Nanobody substitutions against the zebrafish UPF0538 protein C2orf76 homolog

A tryptophan at the very end of the target chain marked one edge of the binding site on the UPF0538 protein C2orf76 homolog from Danio rerio. The binder was a 124-residue nanobody (VHH). All structures and outcomes described here were computed, and none was tested by experiment.

Target sequence: MMCDRAVLTVRLVRSFEHRNFKPLVFKDVNLDQTVDEFISFVKQDISVRAGLPPPFRKFDYDTLKIIHQAHGAKTNELVMSLEDDEKLILREGCRLRACGVANETELAFFKMTDYIKFKADPHSEW

Starting nanobody: EVQLLESGGGEVQPGGSLRLSCAASGFTISNYETSWYRQAPGKQREWVSTILKSGKTYYAESVKGRFTISRDNAKNTLYLQMSSLRAEDTAVYYCAKLGDSRGQLWPTPGKVYWGQGTLVTVKP

Residues were numbered sequentially along each chain, not by an antibody scheme. In the starting model, Trp106 of the nanobody's CDR3 lay among target Val13, Phe16, Arg19, Phe21, Leu78, Met80 and Phe118. Binder Trp47, Thr50 and Tyr58 covered the target helix around Ile116, and binder Glu33 formed a salt bridge with target Lys119. Each candidate was built from the best design so far, called the reference, and compared with it.

Candidate 1. When introduced into CDR3, Arg102→Lys/Gly110→Leu improved predicted binding. Binder residue 102 only grazed target Glu83, whether as arginine or lysine. Leu110 kept the glycine's backbone hydrogen bond to target Lys119 and added a side chain that rested against target Leu82. Elsewhere, binder Leu98 reached target Ala120, while binder Ser101 lost its hydrogen bond to the Leu82 backbone. The hydrophobic pairing of leucines was the likelier source of the gain, although neither substitution was tried alone. This candidate became the reference.

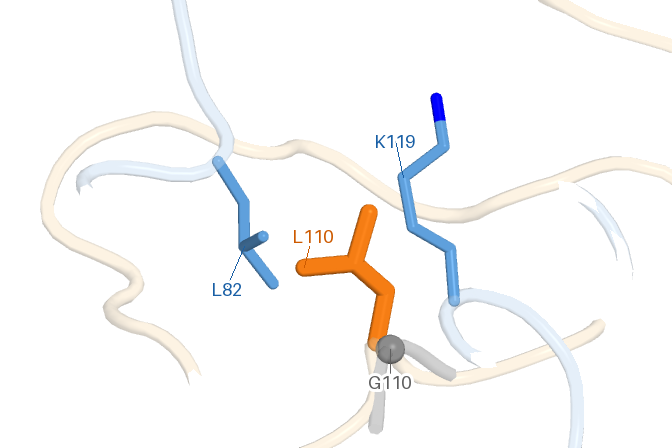
Gly110→Leu with target Leu82 and Lys119, showing the old residue in gray, the new side chain in orange and target residues in blue. These views use one predicted model apiece and draw its polar contacts as dashes; some don't hold up in repeat predictions, and the text doesn't count them.

Candidate 2. For the Lys53→Arg/Pro109→Arg variant, the computed strength of binding grew. In CDR2, Lys53 had simply leaned on target Glu86, whereas Arg53 also formed a salt bridge with it, a pairing that suits the broad guanidinium group. In CDR3, Arg109 retained the proline's contacts with target Phe118 and Asp121, extended to target Pro122 and hydrogen-bonded to the Phe118 backbone. Either substitution could have contributed, and both were carried forward.

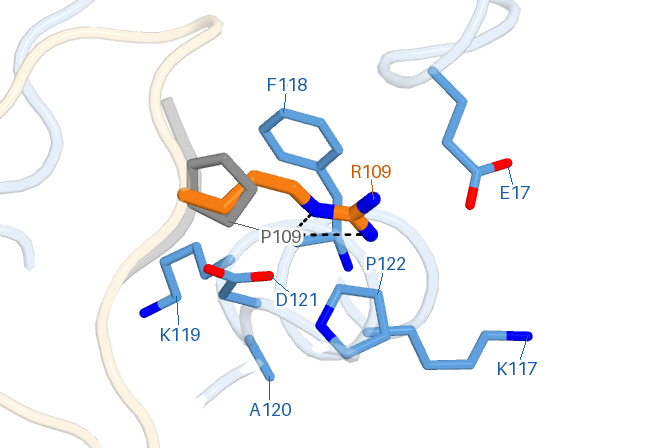
Pro109→Arg beside target Glu17 and the stretch from Lys117 to Pro122.

Candidate 3. The binder carrying Leu105→Arg/Arg109→Pro in CDR3 roughly matched the reference in modelled binding. Leu105 had sat against target Val79 and Ser81, but Arg105 only skimmed that loop and target His68 and Ala70. Restoring Pro109 removed the contact with target Pro122 and the hydrogen bond to target Phe118. This suggested that Arg109 was dispensable and that Arg53 had mattered more in candidate 2, unless the substitutions here offset each other. Neither was kept.

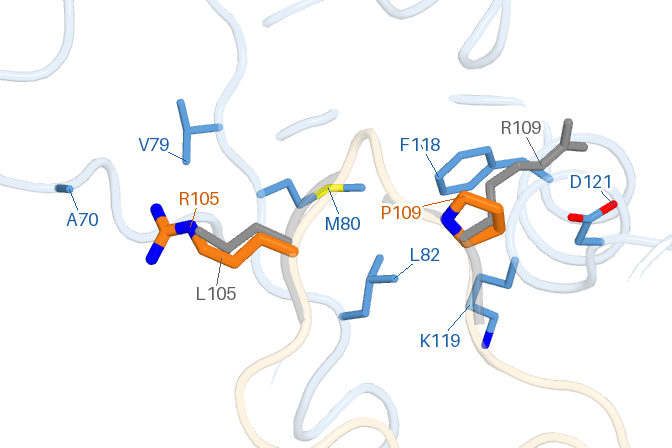
Leu105→Arg/Arg109→Pro with target Ala70, Val79, Met80, Leu82, Phe118, Lys119 and Asp121.

Candidate 4. What Ser54→Thr did to predicted binding was leave it about as it was. The CDR2 serine had brushed target Glu86, and threonine, with its extra methyl group, made firmer contact. Neighbouring binder Arg53, however, no longer packed against that glutamate, so one contact may simply have replaced another. The reference retained Ser54.

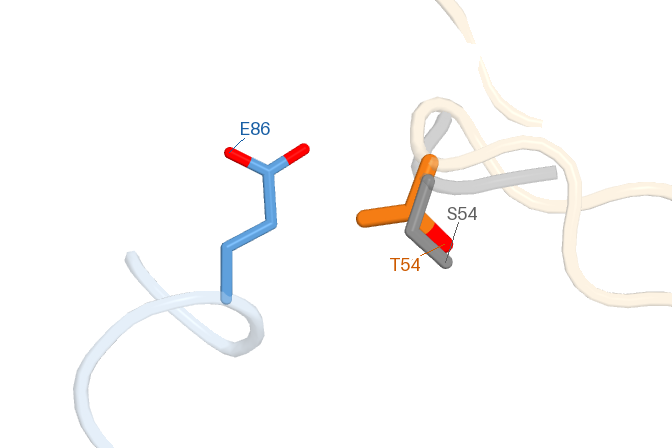
Ser54→Thr next to target Glu86.

Candidate 5. Introducing Ser101→Met/Lys111→Thr into CDR3 gave a decline in computed binding. Met101 lay against target Leu82 and Glu83, as the serine had. Lys111 had made only glancing contact with target Ser124 and Glu125, and Thr111 did so with Ser124 alone. Binder Arg53 again lost its packing on target Glu86, while binder Lys102 and Val112 gained contacts. These shifts did not clearly explain the decline or assign it to one substitution. Both were discarded.

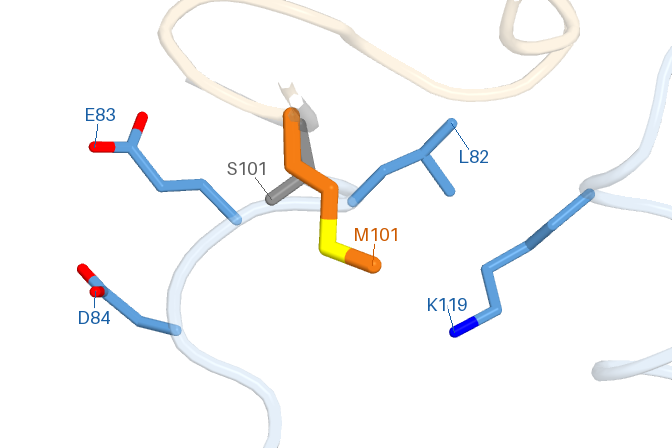
Ser101→Met with target Leu82, Glu83, Asp84 and Lys119.

Candidate 6. Ser101→Gly/Leu110→Gly in CDR3, when compared with the reference, produced looser predicted binding. Gly101 hardly reached target Leu82 and Glu83, and Gly110 gave up both the packing on Leu82 and a backbone hydrogen bond that the reference made with target Asp121. The salt bridge from binder Arg53 to target Glu86 also disappeared. Removing both side chains probably left Leu82 less well covered and may have made the loop more flexible. The reference stood.

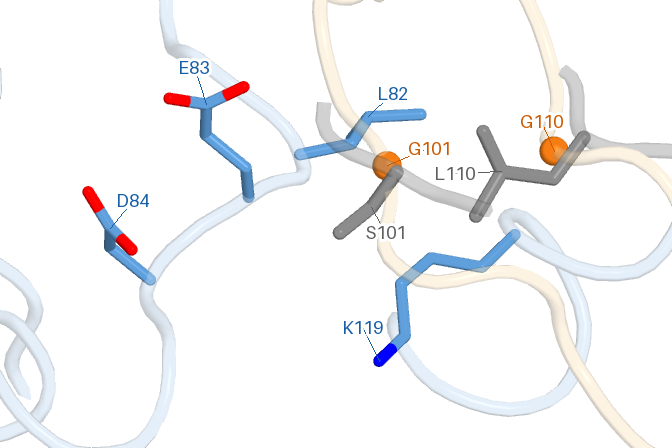
Ser101→Gly/Leu110→Gly with target Leu82, Glu83, Asp84 and Lys119.

Candidate 7. When introduced into CDR3, Thr108→Ile had little effect on modelled binding. Thr108 had been only marginally in touch with target Leu82 and Phe118, and Ile108 just brushed Leu82. A more hydrophobic side chain presumably offered little where there was almost no target surface to bury it against. The substitution was not adopted.

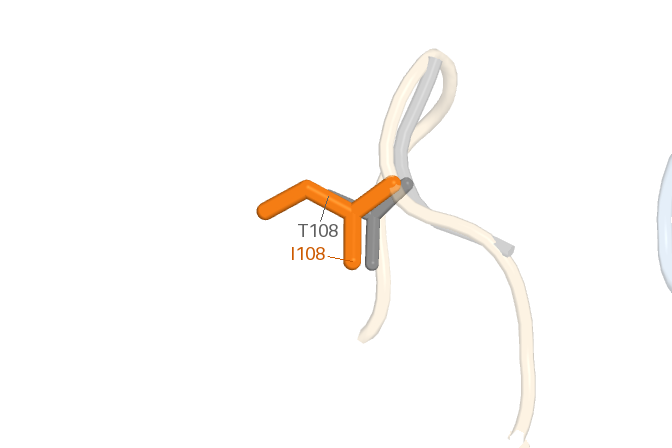
Thr108→Ile, with no target residue near enough to be drawn.

Candidate 8. For the Leu105→Thr variant, the predicted strength of binding grew slightly. This CDR3 residue kept its contact with target Ser81 but traded target Val79 for Met80, whose backbone was already paired with that of binder Trp106. A short, β-branched side chain may have suited this close approach of the two backbones, though the effect was small. Thr105 entered the reference.

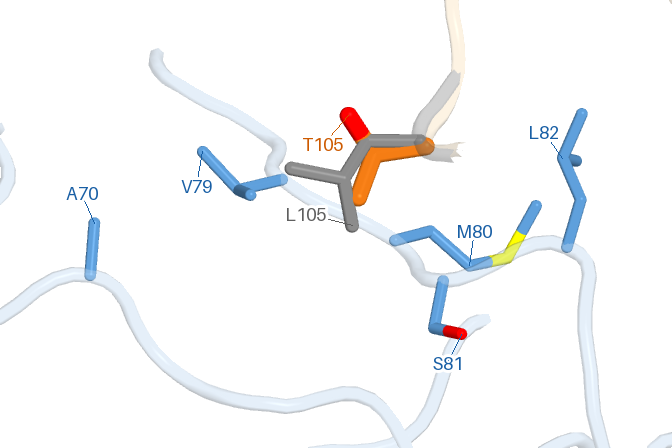
Leu105→Thr with target Ala70, Val79, Met80, Ser81 and Leu82.

Candidate 9. The binder carrying Ser101→Gly/Leu110→Ala underperformed the reference in computed binding. As in candidate 6, Gly101 lost most of its contact with target Leu82 and Glu83. Ala110 preserved the backbone hydrogen bond to target Lys119, but not the one to target Asp121 or the packing on Leu82. A methyl group appeared too short to stand in for leucine, although its share of the loss could not be separated from that of Gly101. Neither substitution went forward.

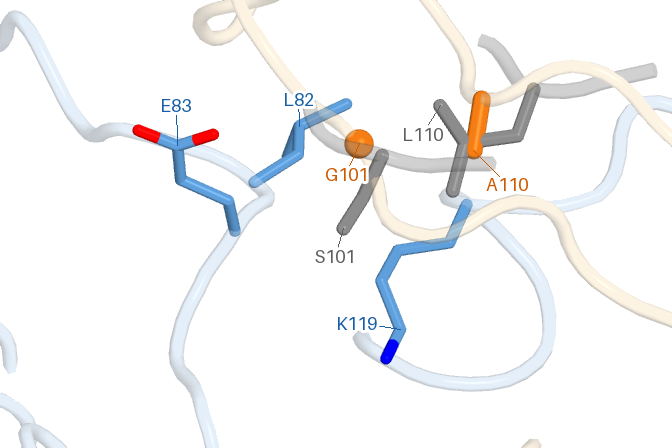
Ser101→Gly/Leu110→Ala with target Leu82, Glu83 and Lys119.

Candidate 10. What Arg109→Trp did to predicted binding was weaken it greatly. Both CDR3 side chains lay along target Phe118, Ala120, Asp121 and Pro122, but tryptophan lacked the hydrogen bond to the Phe118 backbone. That loss alone was an unlikely explanation, because Pro109 had also lacked the bond in candidate 3 without evident cost. More plausibly, the bulky indole fitted poorly and disturbed its surroundings, as binder Leu98 lost contact with target Ala120 and binder Trp114 with target Trp126. Arg109 stayed.

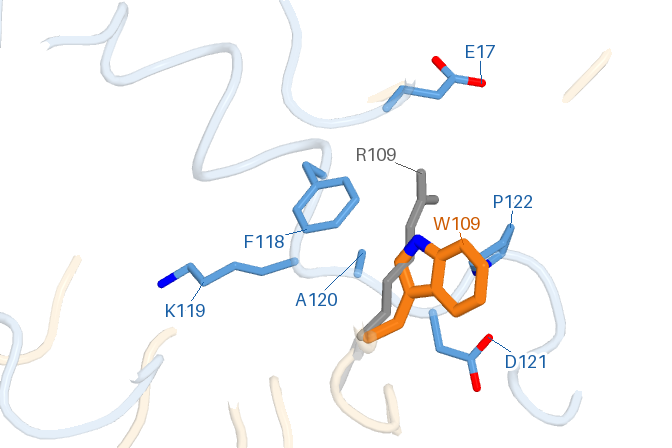
Arg109→Trp beside target Glu17 and the stretch from Phe118 to Pro122.

Candidate 11. Introducing Ser101→Lys brought a decline in modelled binding. Serine had fitted against target Leu82 and Glu83, whereas lysine merely grazed Glu83 and formed no salt bridge despite its complementary charge. Further along CDR3, Gln104 lost its packing on target Leu82, and Thr105 on target Met80. This lone substitution showed that position 101 mattered in its own right. Together with the methionine and glycine candidates, it suggested a space best filled by a small side chain. Ser101 was retained.

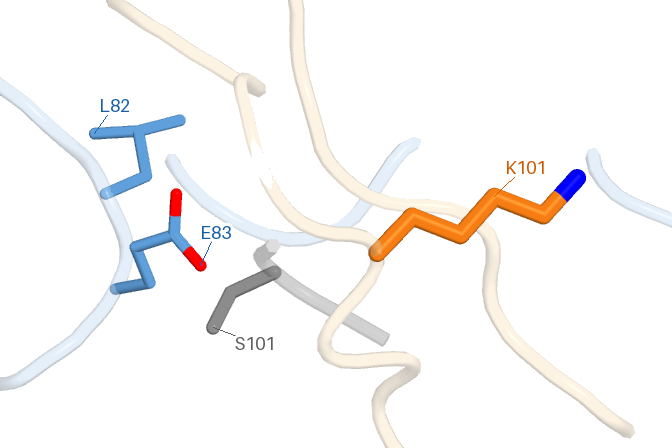
Ser101→Lys with target Leu82 and Glu83.

Candidate 12. Lys56→Tyr in CDR2, when compared with the reference, produced looser computed binding. Neither residue held a stable contact with the target, so direct contacts did not explain the result. Lys56 did form a salt bridge with target Glu92 in candidate 6, which hinted that a positive charge was useful here. The substitution was dropped.

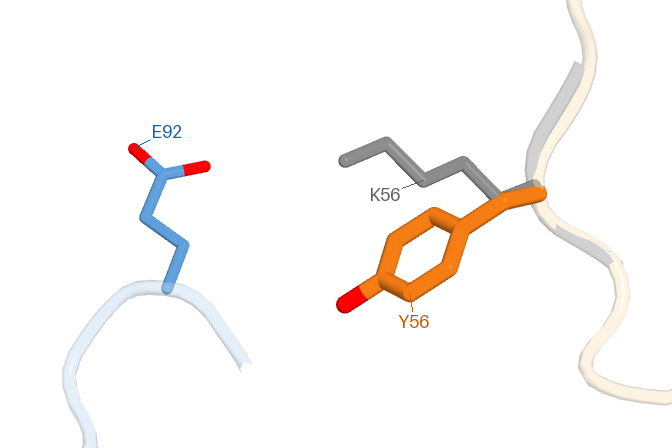
Lys56→Tyr with target Glu92.

Candidate 13. When introduced into CDR3, Trp106→Tyr improved predicted binding. Like tryptophan, tyrosine nestled among target Phe16, Phe21, Leu78, Met80 and Phe118, hydrogen-bonded to the Phe16 backbone and paired its own backbone with that of Met80. It no longer touched target Arg19 and gained no new partner. The smaller ring may have satisfied the same pocket with better geometry, but the contacts alone did not account for the gain. This candidate became the reference.

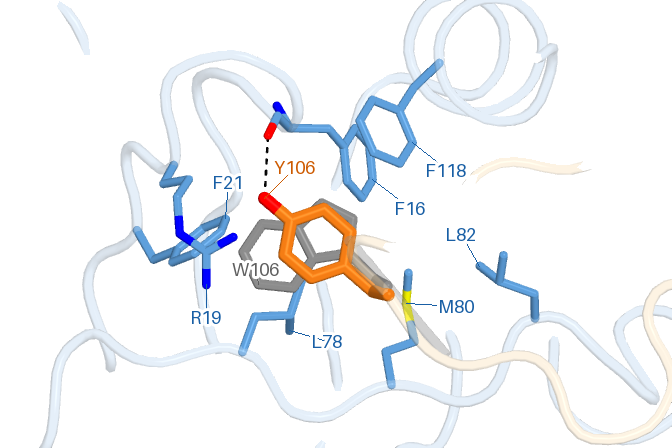
Trp106→Tyr among target Phe16, Arg19, Phe21, Leu78, Met80, Leu82 and Phe118.

Candidate 14. For the Thr105→Arg variant, the modelled strength of binding persisted at about the same level. In this reference, Thr105 only skirted target Met80, Ser81 and Leu82, and arginine added no more than a faint contact with target Val79. Binder Arg109 gained a salt bridge to target Glu17, while binder Arg53 lost packing and binder Ser54 a hydrogen bond at target Glu86. As in candidate 3, arginine seemed tolerated at this CDR3 position without finding a firm partner. Thr105 was kept.

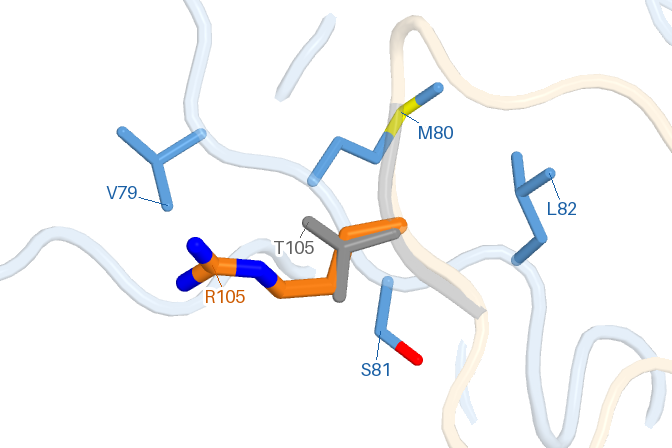
Thr105→Arg with target Val79, Met80, Ser81 and Leu82.

The best design overall was candidate 13, which differed from the start by Lys53→Arg/Arg102→Lys/Leu105→Thr/Trp106→Tyr/Pro109→Arg/Gly110→Leu. It was predicted to bind far better than the starting nanobody, and its interface was modelled with confidence.

Final nanobody: EVQLLESGGGEVQPGGSLRLSCAASGFTISNYETSWYRQAPGKQREWVSTILRSGKTYYAESVKGRFTISRDNAKNTLYLQMSSLRAEDTAVYYCAKLGDSKGQTYPTRLKVYWGQGTLVTVKP

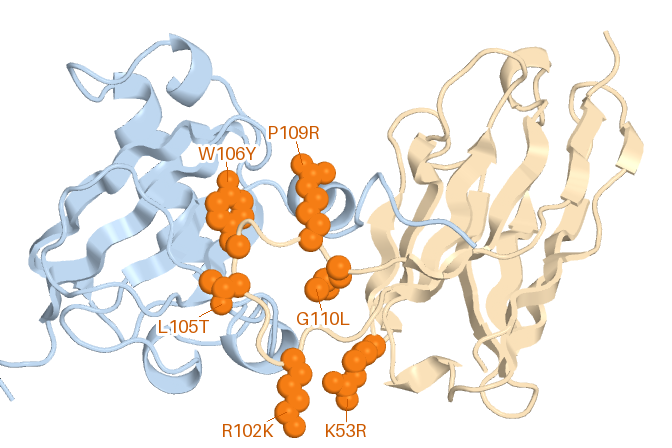
The whole final complex, with the target in pale blue, the binder in pale orange and the side chains that differ from the start as orange spheres.

Against this target, the predictions favored a CDR3 anchored by an aromatic hydrogen-bond donor at position 106, tyrosine ahead of tryptophan, in the pocket lined by target Phe16, Phe21, Leu78, Met80 and Phe118. They also favored covering target Leu82 with a small serine at binder position 101 and a leucine at 110, although that leucine was never varied alone. Threonine had a slight edge over leucine at binder position 105, while the substitutions at 54 and 108 made little difference.

Around this core, the preferred model matched charges, with binder Arg53 on target Glu86, binder Lys56 on target Glu92 and binder Glu33 on target Lys119. Binder Trp47 and Tyr58 covered the helix at target Ile116, and binder Trp114 met the target's terminal Trp126, though these aromatic residues and Glu33 were never substituted. The predictions argued against long side chains at binder position 101, trimming 101 and 110 together, replacing Lys56 with tyrosine and, most strongly, placing tryptophan at 109.